User: The target is the phosphorylation-site HPr component of a PTS, the bacterial sugar-uptake system, from Lachnospiraceae bacterium KH1T2. It may be one domain of a longer protein.
Target sequence: MPQSVKVSLGNEKQIKDFLNINMKSDCEIDVVNGQSYVDGKSVIGLMTLNLYEPLEVYVIGNQNEVEEVKERYQNSNLLYTE
The binder is a 64-residue minibinder.
Starting design: SPEEEARREKREALAKLGKMEKAILALYDFAKSQGGKYEKAVKELEELYEELVDAVFEVMRALQ

Predicted starting complex, target first:
Amino acid sequence: MPQSVKVSLGNEKQIKDFLNINMKSDCEIDVVNGQSYVDGKSVIGLMTLNLYEPLEVYVIGNQNEVEEVKERYQNSNLLYTE
Amino acid sequence: SPEEEARREKREALAKLGKMEKAILALYDFAKSQGGKYEKAVKELEELYEELVDAVFEVMRALQ
Repeated sequence: MPQSVKVSLGNEKQIKDFLNINMKSDCEIDVVNGQSYVDGKSVIGLMTLNLYEPLEVYVIGNQNEVEEVKERYQNSNLLYTE
Repeated sequence: SPEEEARREKREALAKLGKMEKAILALYDFAKSQGGKYEKAVKELEELYEELVDAVFEVMRALQ
């Protein structure tokens, strides 16, 4: 069962860091947009989202790759904390 | 009107950047899949993608 994470993409640096991490990963990155998904490796796709609010993200791949992506999100201060 | 022309130009620029994005990501995924044969190309495509992202932000800012 894949678990989602929430990310903050409220500024240009956060968006760039997110895209760089995602691009370098072999994981599928799905960003929730209502009842559909946007490709987390696409800057054009991300610009269609409401970036003022935290976004739900599914990182899909083998366990080691998923853990590495989530660690990189944390190290870049992208993880949303309530 | 000048405002309508500017919006059309923004739309056209973003559409072209989107086509470039698809090509860059497809080539990057292919190069990565080849087990290191194209290591220089992988790094160059990463840099090109970063430049594309910057261009998207420039287009978005220019027509606020």
How does it sit on the target?

Advisor: Two binder helices lie against target helices and the loops at target S25-D26 and K41-S42. On helix 1, binder E21 hydrogen-bonds to target S42 and the backbone of target V43, L25 and Y28 pack on target M23, and K32 forms a salt bridge with target D26. On helix 2, binder Y49 packs on target M23 and hydrogen-bonds to the backbone of target K41 and V43. Binder V53, V56 and F57 cover a largely hydrophobic patch including target I15, L19, V43, I44 and M47. Binder D54 pairs with target K16, and R61 with target E12. Structures and outcomes alike are computed: the binding changes are a model's predictions, not observations.

User: Take the starting design as the running best. Imagine a version that differs only by G18M, Y49F and R61Y. How would its predicted affinity for the target compare?

Advisor: Binder G18 only grazes target I44, while Y49 and R61 make the contacts just described. The prediction is much lower affinity, so the starting design remains the running best. M18 packs on target I44, and F49 on target L19 and M23, but F49 loses both hydrogen bonds and Y61 finds no lasting contact. Phenylalanine lacks tyrosine's hydroxyl, a likely part of the problem, though the three mutations aren't separated.

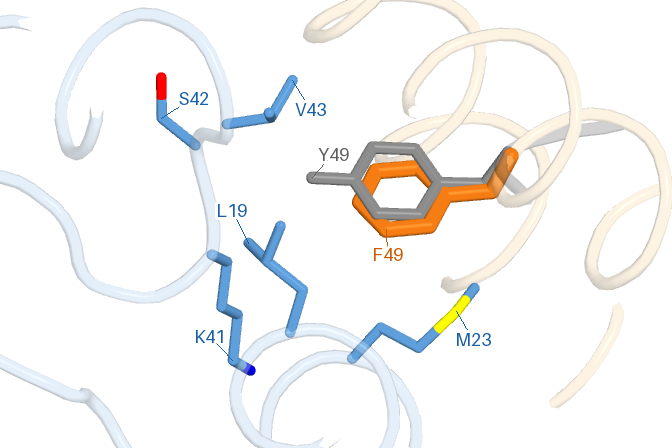
Y49F near target L19, M23, K41, S42 and V43, with the old side chain gray, the new one orange and the target's residues blue. Throughout, dashed lines are the polar contacts of just the one model drawn; the text follows the consensus of the predictions, so the two can differ.

User: Next step: K32R with L48Q. Gain, loss, or wash?

Advisor: Binder K32 hydrogen-bonds to the backbone of target K24 and pairs with target D26; L48 has no steady target contact. Predicted: a gain, and both mutations carry forward. R32 keeps the salt bridge and now hydrogen-bonds to the backbone of target M23 and S25, while Q48 still touches nothing. A positive charge plausibly suits acidic target D26, but K32 had one too, so the contacts don't fully explain the gain, and L48Q may share in it.

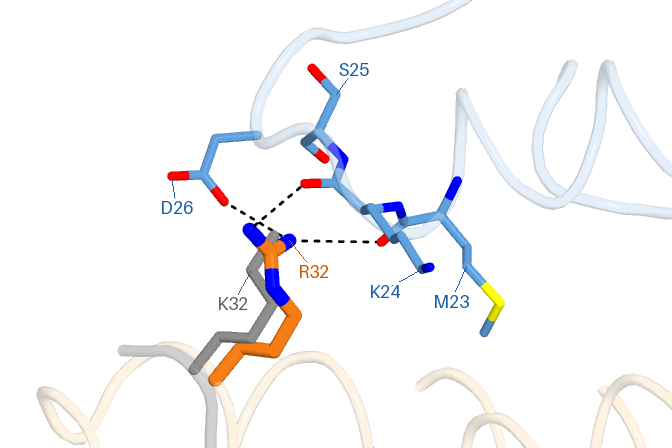
K32R beside target M23, K24, S25 and D26.

User: From that new running best, what do E21H and R32T do to the interaction?

Advisor: Binder E21 hydrogen-bonds to target S42 and the backbone of V43, and packs on target S42 and I44. R32 has the contacts it just gained. Together the mutations are predicted to loosen the interaction greatly, so the running best stands. H21 still packs on target S42 and hydrogen-bonds to the backbone of target K41, but T32 reaches nothing. Uncharged threonine can't pair with target D26, which probably hurts; how much E21H adds is unclear.

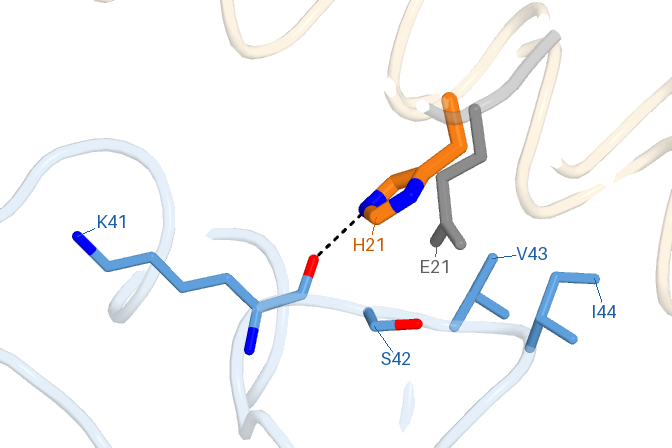
E21H near target K41, S42, V43 and I44.

User: Now Y28L, F57Y and R61H in one step. Where does the predicted affinity land against the running best: above, below, or level?

Advisor: Binder Y28 packs on target M23 and hydrogen-bonds to its backbone, F57 packs on target E12, I15, K16 and M47, and R61 pairs with target E12. Lower affinity is predicted, and none of the three is kept. L28 still packs on target M23 without the hydrogen bond, Y57 keeps all of F57's packing, and H61 makes no steady contact. Binder R32 also loses its salt bridge with target D26. The lost polar and charged contacts are a likely cause, but no single mutation can be blamed.

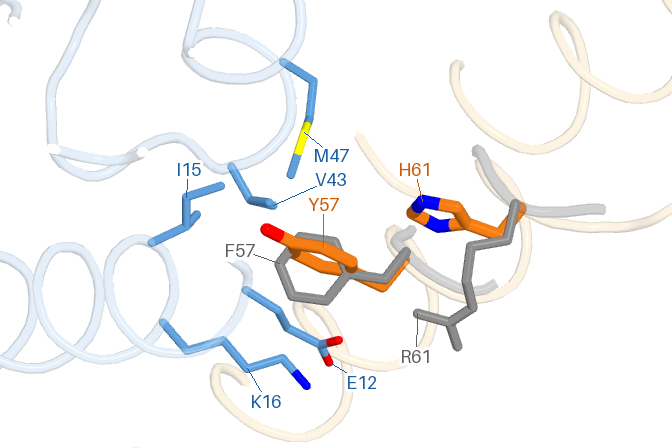
F57Y and R61H around target E12, I15, K16, V43 and M47.

User: Quick check on R32M plus F57Y: gain, loss, or wash?

Advisor: Binder R32 pairs with target D26 and hydrogen-bonds to the backbone of target M23 and S25; F57 packs on target E12, I15, K16 and M47. A loss is predicted, leaving the running best unchanged. M32 touches nothing steadily, and Y57 gives up target K16. Methionine has no charge to offer target D26, which probably matters, though F57Y may contribute.

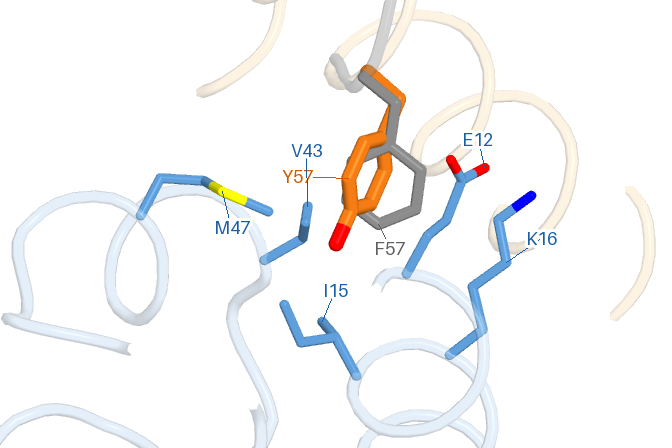
F57Y against target E12, I15, K16, V43 and M47.

User: Say what Y28H, E46R and F57M do together.

Advisor: Binder Y28 packs on target M23 and hydrogen-bonds to its backbone, E46 just brushes target K24, and F57 packs on its usual four target residues. Nothing notable is predicted: the interaction holds, and the running best stays in place. H28 keeps the packing but not the hydrogen bond, R46 packs on target K24, and M57 covers the same four residues. Methionine is also large and hydrophobic, so it probably substitutes well for phenylalanine here.

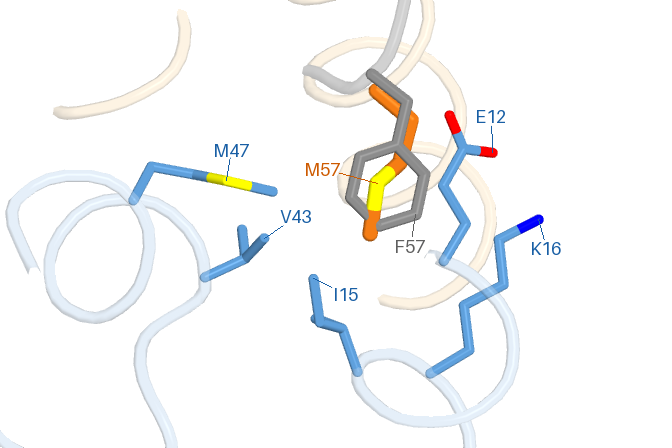
F57M near target E12, I15, K16, V43 and M47.

User: Suppose the running best changes only by L25W and M60S. How does the predicted affinity compare?

Advisor: Binder L25 lightly touches target M23 and K41, and M60 packs on target M47. Comparable affinity is predicted, so neither mutation is adopted. W25 packs on target M23 and K41 and hydrogen-bonds to the backbone of K41, while the smaller S60 only skims target M47. Gains at 25 may be offset by losses at 60, but this pairing can't show that.

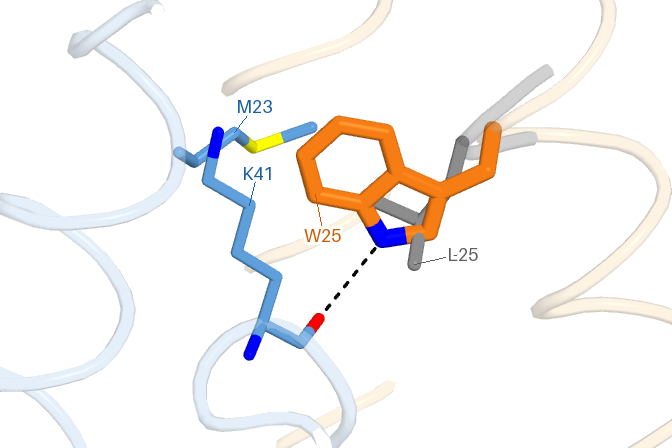
L25W beside target M23 and K41.

User: L14I and G18S next: gain, loss, or wash?

Advisor: Binder L14 and G18 both make only glancing contact with target I44. The prediction is a wash, and the running best doesn't move. I14 behaves like L14, and S18 now packs on target I44. Isoleucine matches leucine in size and polarity, so little change there is unsurprising; S18's extra packing brings no visible benefit.

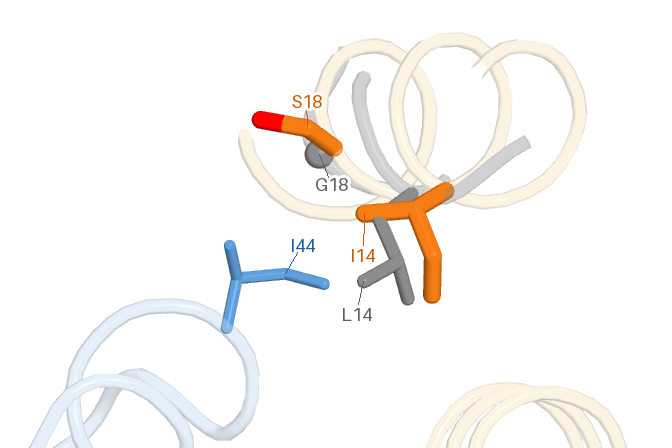
G18S and L14I near target I44.

User: What do A26T, R32K and E50D do to the interaction?

Advisor: Binder A26 has no steady target contact, R32 makes its salt bridge and backbone hydrogen bonds, and E50 barely meets target N20. The interaction is predicted to hold about as before, and the running best is retained. K32 reproduces every R32 contact, T26 touches nothing, and D50 loses target N20. Lysine keeps the positive charge facing target D26, which likely explains why the swap is tolerated.

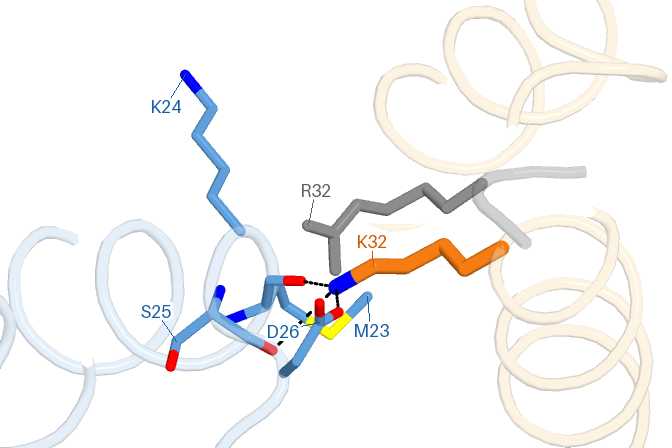
R32K beside target M23, K24, S25 and D26.

User: Try D29N, Y49M and F57L as one step. How would the predicted affinity compare with the running best?

Advisor: Binder D29 touches nothing steadily. Y49 packs on target L19 and M23 and hydrogen-bonds to the backbone of K41 and V43; F57 has its four packing partners. Much lower affinity is predicted, so all three are dropped. L57 keeps all four partners and N29 remains contact-free, but M49 packs only on target M23 and loses both hydrogen bonds. Methionine is far less polar than tyrosine at its tip, so suspicion falls on position 49, without proof.

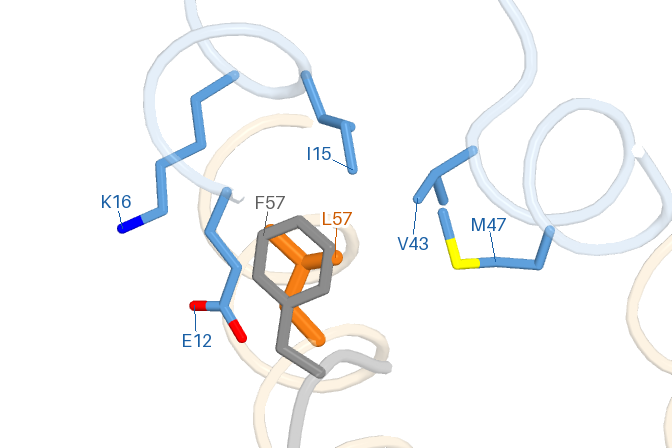
F57L against target E12, I15, K16, V43 and M47.

User: E21S, V53F and F57Y: gain, loss, or wash?

Advisor: Binder E21 hydrogen-bonds to target S42 and the backbone of V43, V53 packs on target K16, L19 and V43, and F57 packs on its four residues. A loss is predicted, and the running best survives. S21 barely reaches target V43. F53 gains target E12 and I15 but leaves V43, and Y57 keeps only E12 and M47. Serine is probably too short to replace E21's contacts, though the other two mutations may also cost binding.

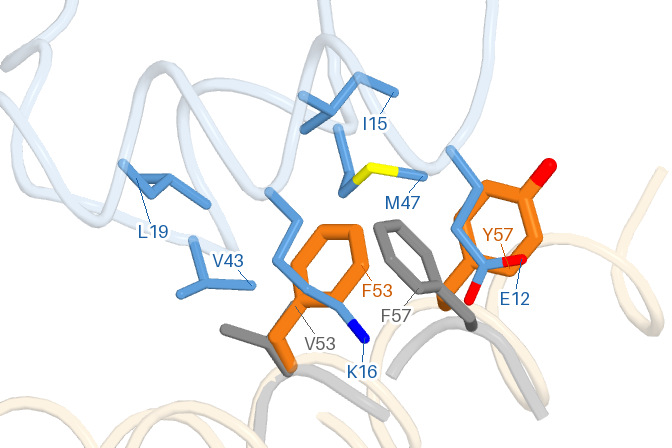
V53F and F57Y among target E12, I15, K16, L19, V43 and M47.

User: Say what L25S with F57L does.

Advisor: Binder L25 lightly touches target M23 and K41, and F57 packs on target E12, I15, K16 and M47. No notable change is predicted, and the running best is kept. S25 loses its contacts, while L57 holds all four of F57's. Leucine is smaller but still hydrophobic, which seems to be enough here.

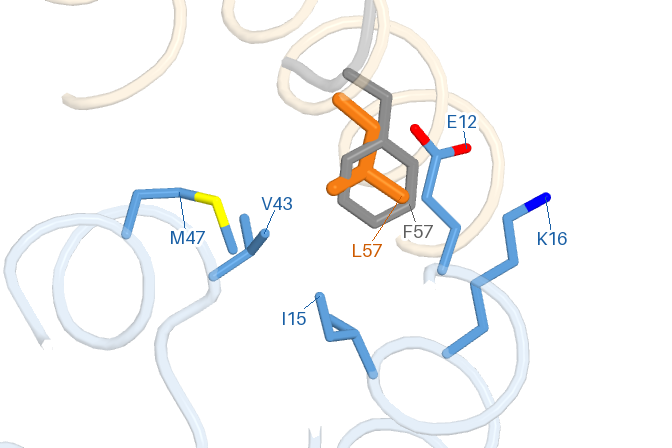
F57L near target E12, I15, K16, V43 and M47.

User: Now L17K, L52A and V53L. Does the predicted affinity rise, fall, or stay level?

Advisor: Binder L17 and L52 lightly touch target I44 and V43 respectively; V53 packs on target K16, L19 and V43. Much lower affinity is predicted, and the running best carries on. The model can't place this variant reliably, so its new contacts can't be read. A charged K17 near hydrophobic target I44 is one possible cause, but nothing isolates it.

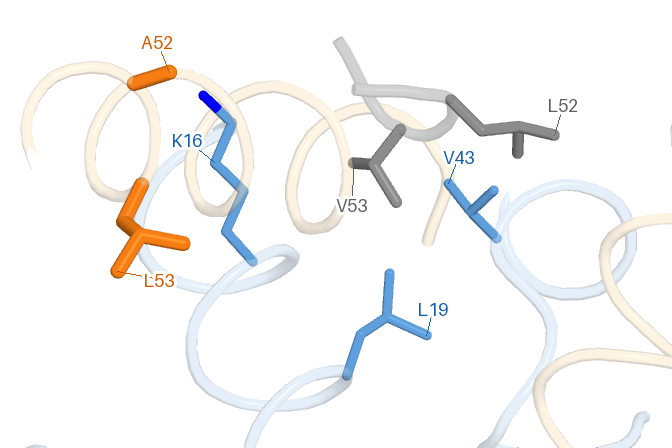
V53L and L52A near target K16, L19 and V43, with the variant laid onto the earlier design's pose.

User: E21H, Y49F and F57K: gain, loss, or wash?

Advisor: Binder E21 and Y49 hydrogen-bond around target K41 to V43, and F57 packs on target E12, I15, K16 and M47. A large loss is predicted, so the running best is unchanged. Again the variant has no dependable placement, and its contacts are unknown. K57 would bring a charge to the patch containing target I15 and M47, a plausible but unseparated cause.

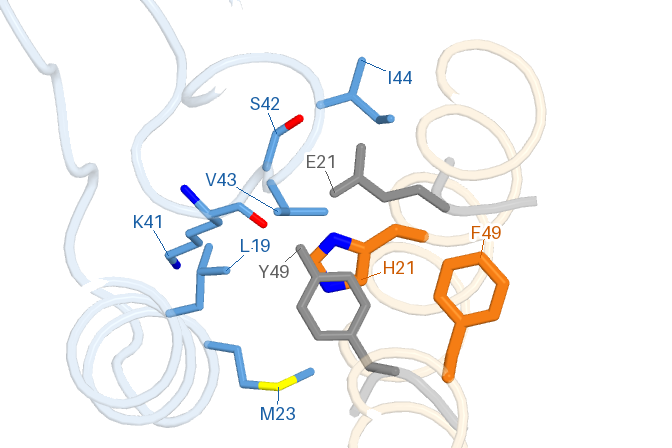
E21H and Y49F near target L19, M23, K41, S42, V43 and I44, with the variant laid onto the earlier design's pose.

User: What would L14R, Y49I and M60V do to the interaction?

Advisor: Binder L14 grazes target I44, Y49 packs on target L19 and M23 and hydrogen-bonds to the backbone of K41 and V43, and M60 packs on target M47. The interaction is predicted to loosen greatly; none of these is carried forward. R14 touches nothing steadily, I49 keeps only target M23, and V60 barely meets M47. Isoleucine can't make side-chain hydrogen bonds, a likely contributor alongside the other changes.

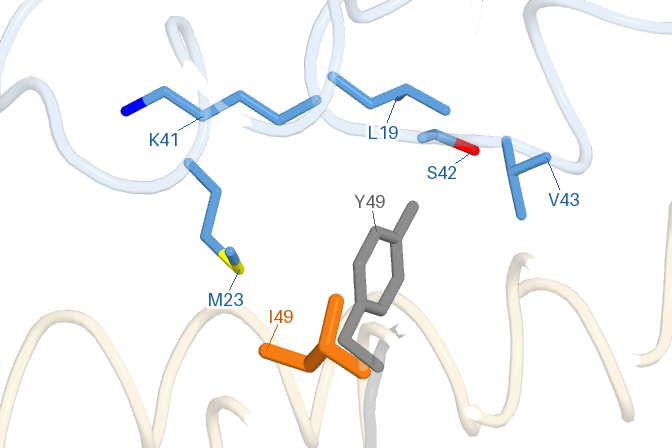
Y49I near target L19, M23, K41, S42 and V43.

User: Compare the running best with a version carrying L14F, Y28N and L52Q. Where does the predicted affinity go?

Advisor: Binder L14 and L52 lightly touch target I44 and V43, and Y28 packs on target M23 and hydrogen-bonds to its backbone. Lower affinity is predicted, and the running best holds. F14 still only grazes target I44, N28 packs without the hydrogen bond, and Q52 loses V43. Binder Y49 and R32 each lose a backbone hydrogen bond too. Fewer polar contacts fit the decline, but don't show which mutation drives it.

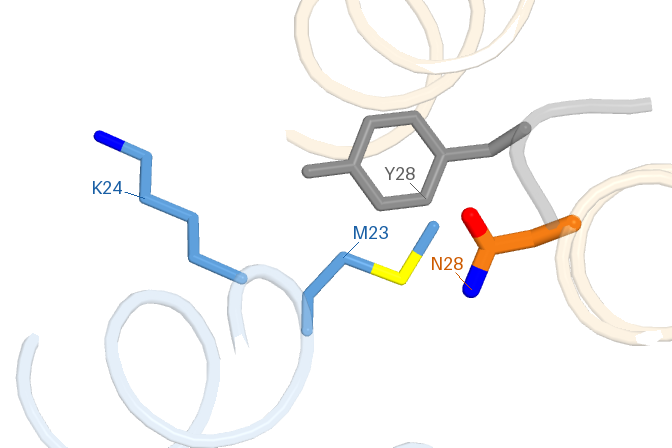
Y28N beside target M23 and K24.

User: And Y49K, D54N and F57L: gain, loss, or wash?

Advisor: Binder Y49 packs on target L19 and M23 and hydrogen-bonds to the backbone of K41 and V43, D54 pairs with target K16, and F57 packs on its four residues. A gain is predicted, and all three mutations enter the running best. K49 keeps target M23 and the hydrogen bond to the K41 backbone, N54 hydrogen-bonds to target K16, and L57 retains all four partners. Unlike the F, M and I tried at 49, lysine can still hydrogen-bond, which may help; the gain can't be divided among the three.

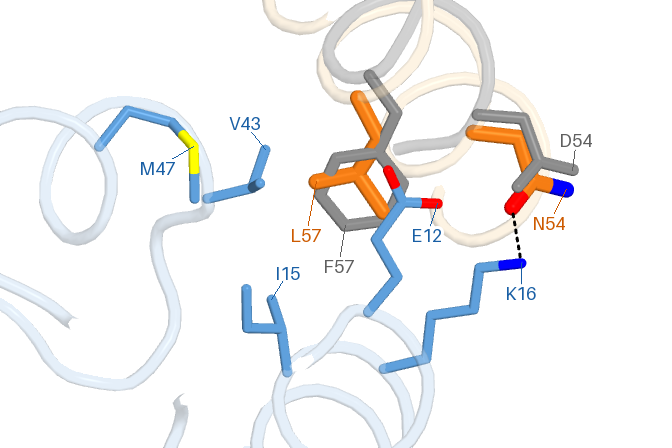
F57L and D54N around target E12, I15, K16, V43 and M47.

User: Which design is best overall?

Advisor: This last one. It differs from the start by K32R, L48Q, Y49K, D54N and F57L, and is predicted to bind better, with a confidently modelled interface.
Final design: SPEEEARREKREALAKLGKMEKAILALYDFARSQGGKYEKAVKELEEQKEELVNAVLEVMRALQ

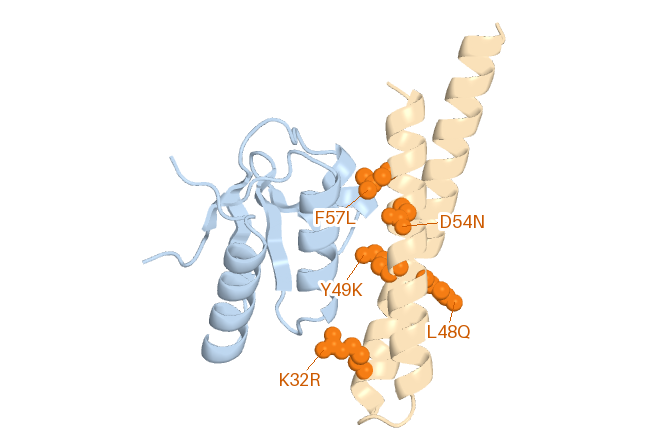
The whole final complex, with the target pale blue, the binder pale orange and the side chains that differ from the start as orange spheres.

User: So what does this target want from a binder?

Advisor: The predictions favor a positive charge at binder 32, facing target D26: K and R both serve, while T and M appear only in losing combinations. At 49, they favor a side chain that can hydrogen-bond to the backbone of target K41. Y and K do this; every combination with F, M or I falls far behind.

Position 57 favors a hydrophobic residue over target I15 and M47. F, L and M all appear in sets that hold up, whereas Y and K occur only in losing ones. At 53, V is the safe choice, since F and L came with losses. E21, beside target S42 and V43, and R61, beside target E12, also look worth keeping, though their replacements were never tested alone. N at 54 can still hydrogen-bond to target K16.

Positions 25 and 28 look more forgiving: W or S at 25 and H at 28 sit in sets that hold steady, though L and N at 28 came with losses. The main things to avoid are losing the charge at 32, losing hydrogen-bonding ability at 49, and, more tentatively, putting charge into the hydrophobic patch.